A binder to this site on holo-[acyl-carrier-protein] synthase from Eubacteriales must cover aromatic and aliphatic side chains, many of them on helices, while accommodating the acidic and basic residues around them.

Target sequence: MLIGIGTDILEIERMKKLVDNNKFMSTYYTVKEIEYINSKTNKSETACAIFCGKEAVSKAIGTGFSGFMPKDIEILHNLIGKPEVYLSEKAMQIAKKKGIETIHISLTHCKQYAAAFATAEGGI

Starting nanobody (VHH): QVQLVESGGGLVQAGGSLRLSCAASGFDSEYGPHYWYRQAPGKEREWVAAIMPALDRIEYADSVKGRFTISRDNAKNTVYLQMNSLKPEDTAVYYCYVFYGGDYWGQGTQVTVSA

Structure prediction before any mutation:
Amino acid sequence: MLIGIGTDILEIERMKKLVDNNKFMSTYYTVKEIEYINSKTNKSETACAIFCGKEAVSKAIGTGFSGFMPKDIEILHNLIGKPEVYLSEKAMQIAKKKGIETIHISLTHCKQYAAAFATAEGGI
Amino acid sequence: QVQLVESGGGLVQAGGSLRLSCAASGFDSEYGPHYWYRQAPGKEREWVAAIMPALDRIEYADSVKGRFTISRDNAKNTVYLQMNSLKPEDTAVYYCYVFYGGDYWGQGTQVTVSA
């Protein structure tokens, strides 16, 4: 059963000013996400898409920024490059209270924008 | 060190307005998320509003949406909460909160809304 959907879009130019600021990055991203972002040629595109993913997931859960810190929603890429969502224990408990069992995500970008779409699914 | 000082609380009649301030020192709050929380007597602390100025993002709790406005003055490193159309159920101690390499809470400011 579809419980929620979320989307987000963000200008990559905003992220260009921020990705080299260590305090900003450590506030919004996990260590594993930072390592992944720093491994990419275009760090600002990657960081922007991941942030959009975090916001899309929070909207799909129905909380937005409330109830979660950005770091509570971890977006990693598997061996074939597919993005996958991992929630902190606090975020997982909130999602379980809403009946959410599975979260799907898609990330994309063009020259100027990154965007994300998320679904929250659950029920029997 | 990071310090947060709230001000602007007080007693107001229902339907009135107040503006809370959260002055930050010891870091540039432009980058970190800022939150307002409130706690009524005998209740759990609840989230009210959030702002991420560098990312142009603002969110409100459903109970205050349309009545409260969060904003930031970059020059003063201060976050504001404009509270309009106040109701008795808005009576609480209001706290500002920042996460920036750690958890930082202000001391709280009392808001009392009389019928």

All structures and outcomes were computed rather than measured, by assessing the interfaces of predicted complexes. Each variant was made from, and compared with, the best design so far (the incumbent). Numbering is sequential along each chain, and residues belong to the nanobody unless marked as the target's.

## Variant 1

I58→T/F99→A enhanced predicted binding and became the incumbent. In CDR3, alanine still touched target M69, suggesting that the phenyl ring was dispensable. CDR2 position 58 made no stable contact before or after. The contacts did not explain the gain.

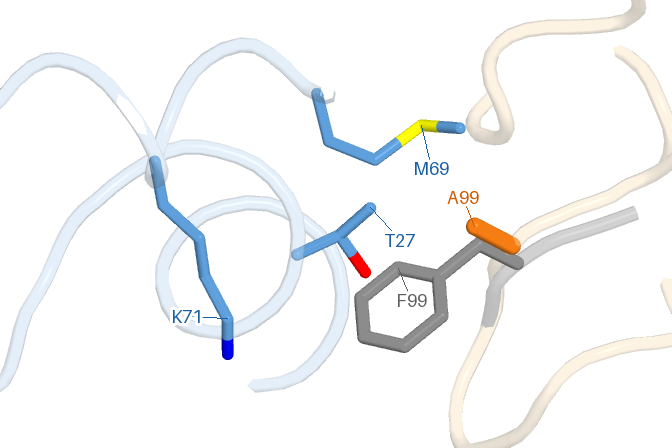
F99→A beside target T27, M69 and K71, with the old side chain gray, the new one orange and target residues blue. Dashes in these pictures mark polar contacts in a single prediction; the discussion ignores those that don't recur across predictions.

## Variant 2

For Y31→L/L55→F/D56→E, predicted affinity held about steady, and the incumbent stayed. L31 in CDR1 preserved tyrosine's contacts, and E56 in CDR2 kept the salt bridge to target R14. F55 remained against the aromatic cluster of target F24, Y28 and F51, trading target L18 for target L10 and M15.

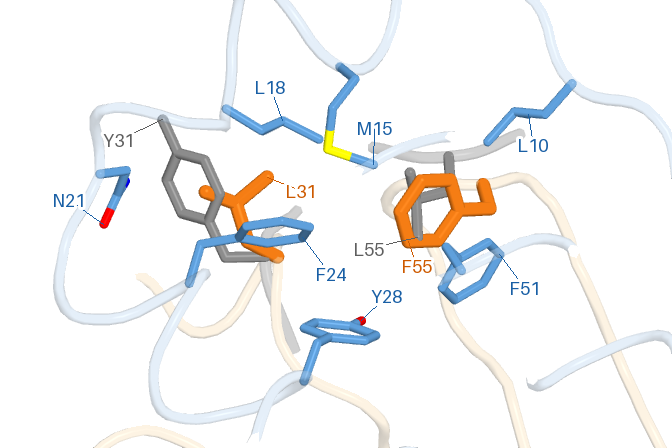
L55→F and Y31→L with target L10, M15, L18, F24, Y28 and F51.

## Variant 3

L55→Y/E59→L gave a far worse predicted binder. In the incumbent's CDR2, L55 lay against the aromatic cluster and E59 hydrogen-bonded to the backbone of target F65. The variant could not be placed reliably, so no new contacts could explain the loss.

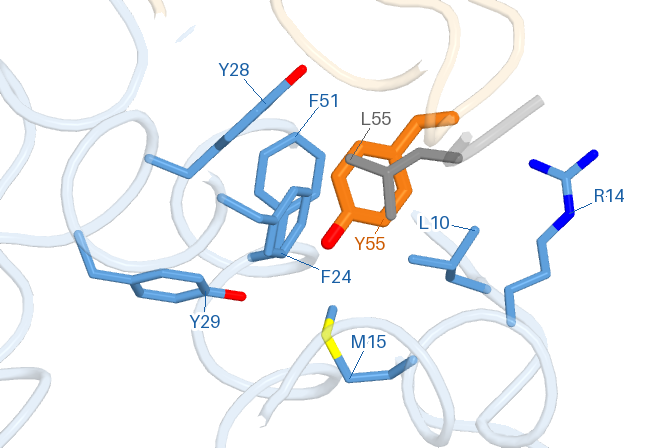
L55→Y with target F24, Y28, Y29 and F51.

## Variant 4

Y35→L/R57→L diminished modelled binding. CDR1 position 35 still met target M69. In CDR2, L57 touched target F51 but gave up arginine's salt bridge to target D8 and hydrogen bond to the target I9 backbone. Leucine can form neither, which probably contributed to the decline.

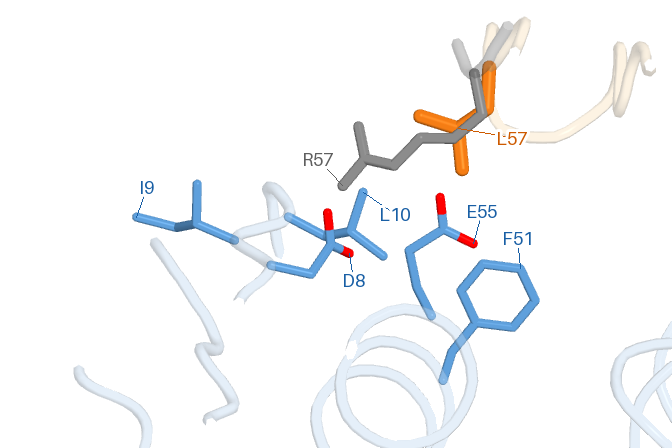
R57→L with target D8, I9, L10, F51 and E55.

## Variant 5

For A54→R/Y100→F, computed affinity declined. R54 in CDR2 still touched target L18, and F100 in CDR3 retained target K23 and T27. Neighbouring L55 lost target L18, perhaps through crowding by arginine, although the missing hydroxyl at 100 could also have mattered.

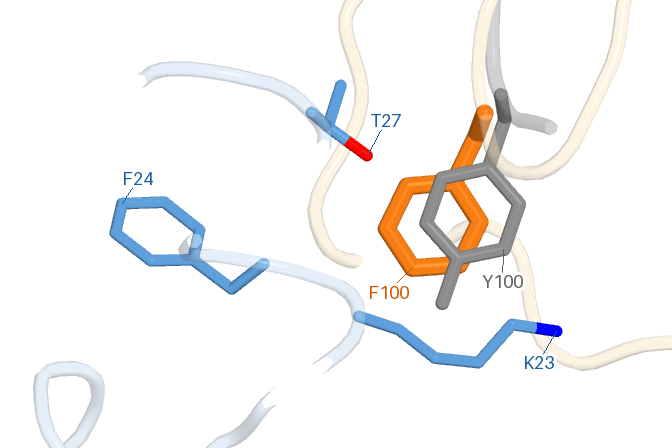
Y100→F with target K23, F24 and T27.

## Variant 6

E59→M/Y100→N yielded a weaker predicted binder. Methionine removed a negative charge near target E55, but also the hydrogen bond to target F65. Asparagine lost tyrosine's packing against target K23 and T27. These losses may have outweighed any electrostatic relief.

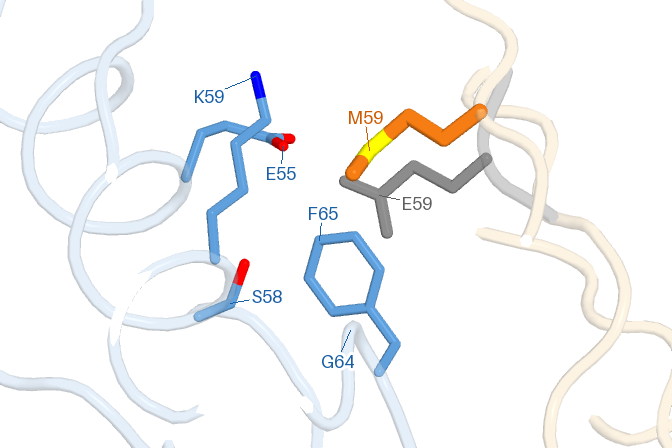
E59→M with target E55, G64 and F65.

## Variant 7

M52→L/R57→W greatly diminished predicted binding. In CDR2, M52 had spanned target Y28, F51 and F65, whereas leucine reached only the first. W57 rested on target E55 and F65, without arginine's bonds to target D8 and I9. Both packing and polar anchoring appeared to suffer.

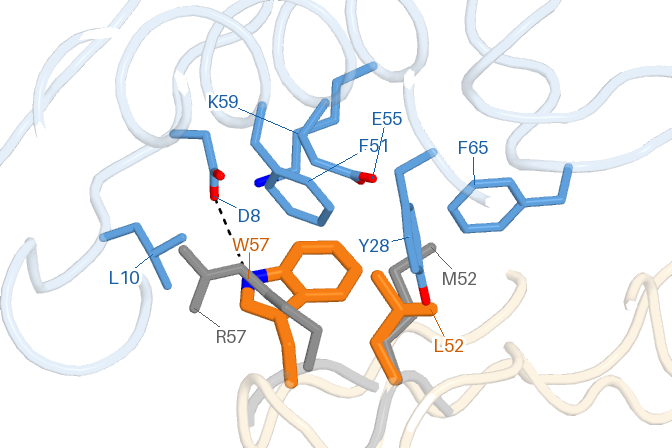
R57→W and M52→L with target D8, Y28, F51, E55 and F65.

## Variant 8

For P33→I/D56→G, predicted affinity improved greatly, making this the incumbent. I33 in CDR1 kept proline's contacts with target T27 and Y28 and added target P70, while G101 in CDR3 gained a backbone hydrogen bond to target T27. G56 gave up the salt bridge to target R14. Fuller nonpolar packing or glycine's backbone freedom may have helped, but the two changes were not separated.

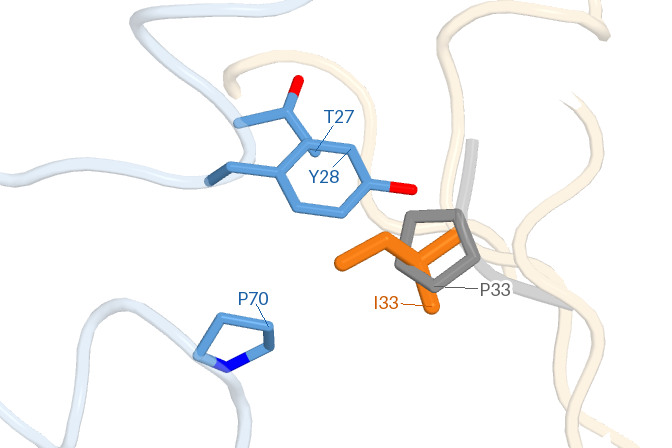
P33→I with target T27, Y28 and P70.

## Variant 9

Y35→L/M52→L/L55→Q produced a much poorer binder in the model. L35 made no lasting contact, L52 lost target Y28 and F51, and R57 lost its salt bridge to target D8. Q55 placed a polar amide against aromatic rings, probably at a cost in desolvation.

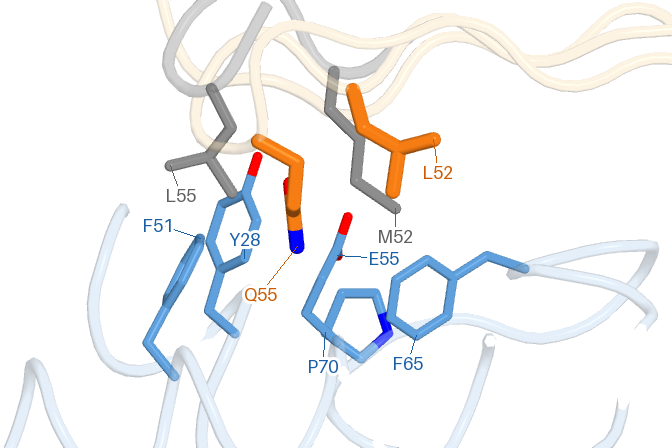
L55→Q and M52→L with target Y28, F51, E55, F65 and P70, the old binder superposed on the new pose.

## Variant 10

A54→I/Y100→F sharply reduced computed binding. I54 still touched target L18 and F24, and F100 still touched target K23, so the contacts offered no explanation. As in variant 5, added bulk at 54 could not be distinguished from loss of the hydroxyl at 100.

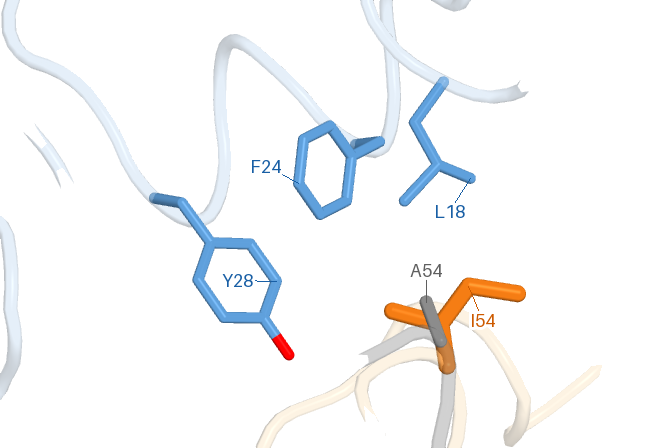
A54→I with target L18, F24 and Y28.

## Variant 11

For G32→I/E59→R/G101→R, modelled affinity fell. R59 turned the repulsion with target E55 into a salt bridge, but R101 lost the backbone hydrogen bond to target T27, which I32 in CDR1 only grazed. Replacing two glycines may have restricted the loops enough to outweigh the new ion pair.

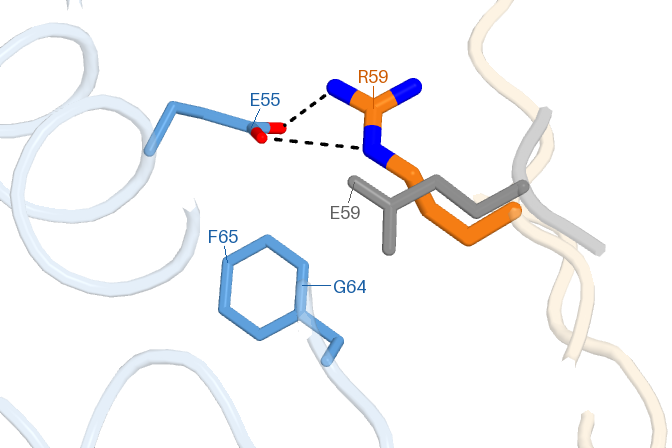
E59→R with target E55, G64 and F65.

## Variant 12

Y31→P/E59→S/G102→D gave a better predicted binder and the next incumbent. P31 kept target F24 but lost target L18 and N21, while G32 gained a backbone hydrogen bond to target Y28 and Y100 a hydrogen bond to target N21. S59 shed both the repulsion with target E55 and the bond to target F65. D102 in CDR3 made no persistent contact. Charge relief or a stiffer CDR1 could have accounted for the gain.

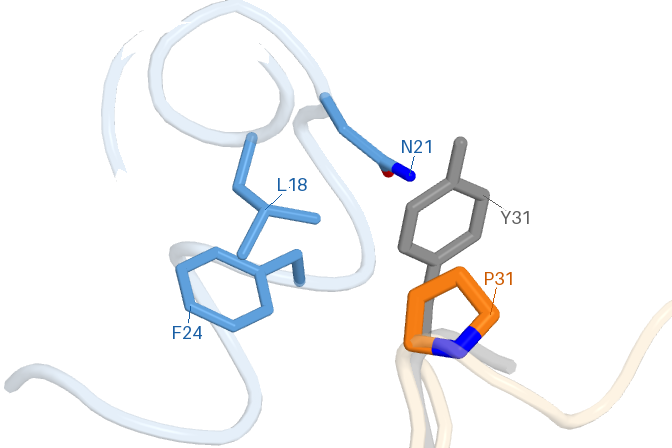
Y31→P with target L18, N21 and F24.

## Variant 13

G32→R/Y35→K/Y100→W strongly diminished predicted binding. R32 lost the backbone bond to target Y28, and W100 stayed against target K23 and F24 but no longer bonded to target N21. A new hydrogen bond from K35 to the target F68 backbone apparently did not compensate.

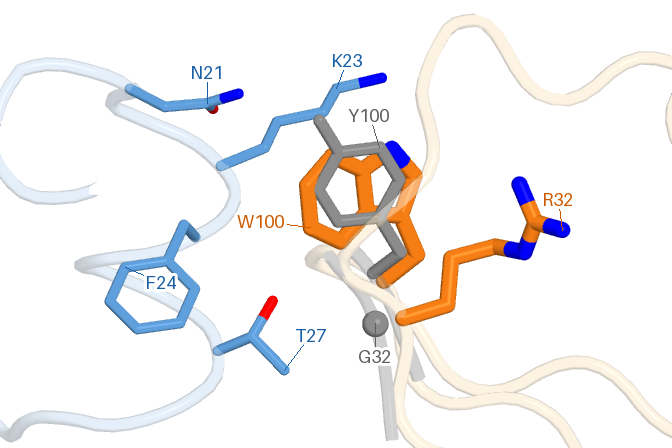
Y100→W and G32→R with target N21, K23, F24 and T27.

## Variant 14

For M52→L/L55→W/Y100→E, computed affinity dropped steeply. L52 lost target P70, and E100 exchanged its contacts with target N21 and F24 for a salt bridge to target K23. W55 reached beyond the aromatic cluster, yet A54 lost target L18 and G32 its bond to target Y28, suggesting that the indole may have displaced its surroundings.

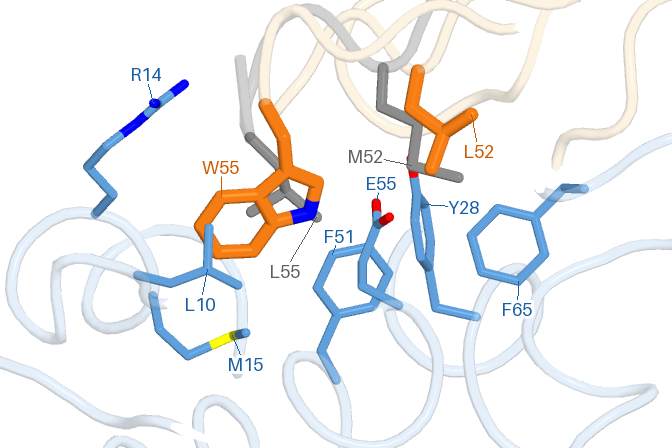
L55→W and M52→L with target L10, R14, M15, Y28, F51 and F65.

## Variant 15

P53→L/Y100→S made a worse predicted binder. The short serine lost tyrosine's bond to target N21 and its packing against target K23 and F24. L53 had no stable partner, but removing proline may have loosened CDR2, where M52 lost target P70 and L55 lost target Y28.

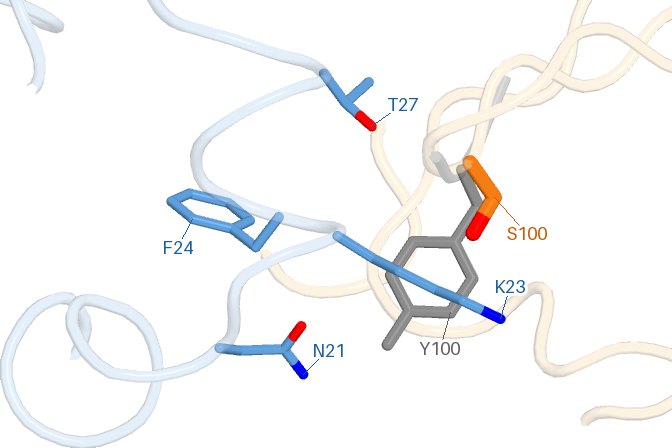
Y100→S with target N21, K23, F24 and T27.

## Variant 16

L55→Y/A99→T greatly weakened modelled binding. Y55 retained the aromatic cluster, added target L10 and M15, and hydrogen-bonded to target Y29, while A54 lost target L18. T99, like alanine, only brushed target T27 and M69. The contacts did not readily explain so large a loss. Phenylalanine had been tolerated at 55 in an earlier background, so burying the hydroxyl was a likelier cost than ring size alone.

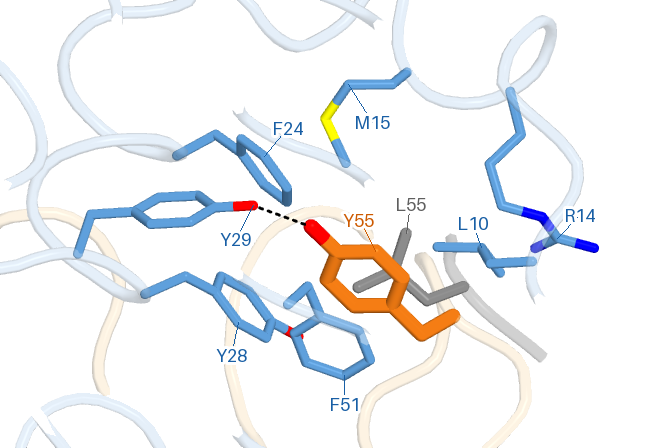
L55→Y with target L10, M15, F24, Y28, Y29 and F51.

## Final design and target preferences

Variant 12 was the best overall, with a confidently modelled interface and far better predicted binding than the start. It carried Y31→P/P33→I/D56→G/I58→T/E59→S/F99→A/G102→D.

Final sequence: QVQLVESGGGLVQAGGSLRLSCAASGFDSEPGIHYWYRQAPGKEREWVAAIMPALGRTSYADSVKGRFTISRDNAKNTVYLQMNSLKPEDTAVYYCYVAYGDDYWGQGTQVTVSA

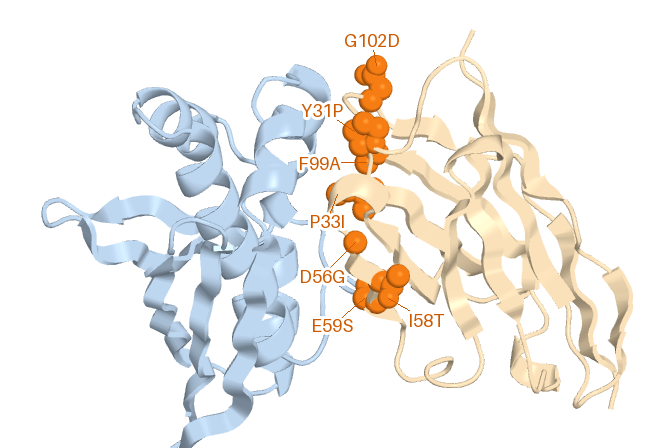
The final complex, with the target pale blue, the binder pale orange and side chains that differ from the start as orange spheres.

Because changes always came in groups, preferences at single positions remained inferences. The predictions favoured a nonpolar core: flexible M52 across target Y28, F51, F65 and P70, L55 on the aromatic cluster, and branched I33 against target T27, Y28 and P70. Flanking this core, P31 met target F24, small A54 met target L18, and Y35 met target M69.

They also favoured specific polar anchors: R57 for target D8, E55 and the I9 backbone, and Y100 for hydrogen bonding to target N21 while covering target K23 and F24. Glycines at 32 and 101 supplied backbone bonds to target Y28 and T27, and small, uncharged residues sufficed at 56, 59 and 99.

The predictions disfavoured variants that replaced M52, R57, Y100 or those two glycines, enlarged A54, or put glutamine, tyrosine or tryptophan at 55. Extra contacts and new salt bridges did not rescue such variants.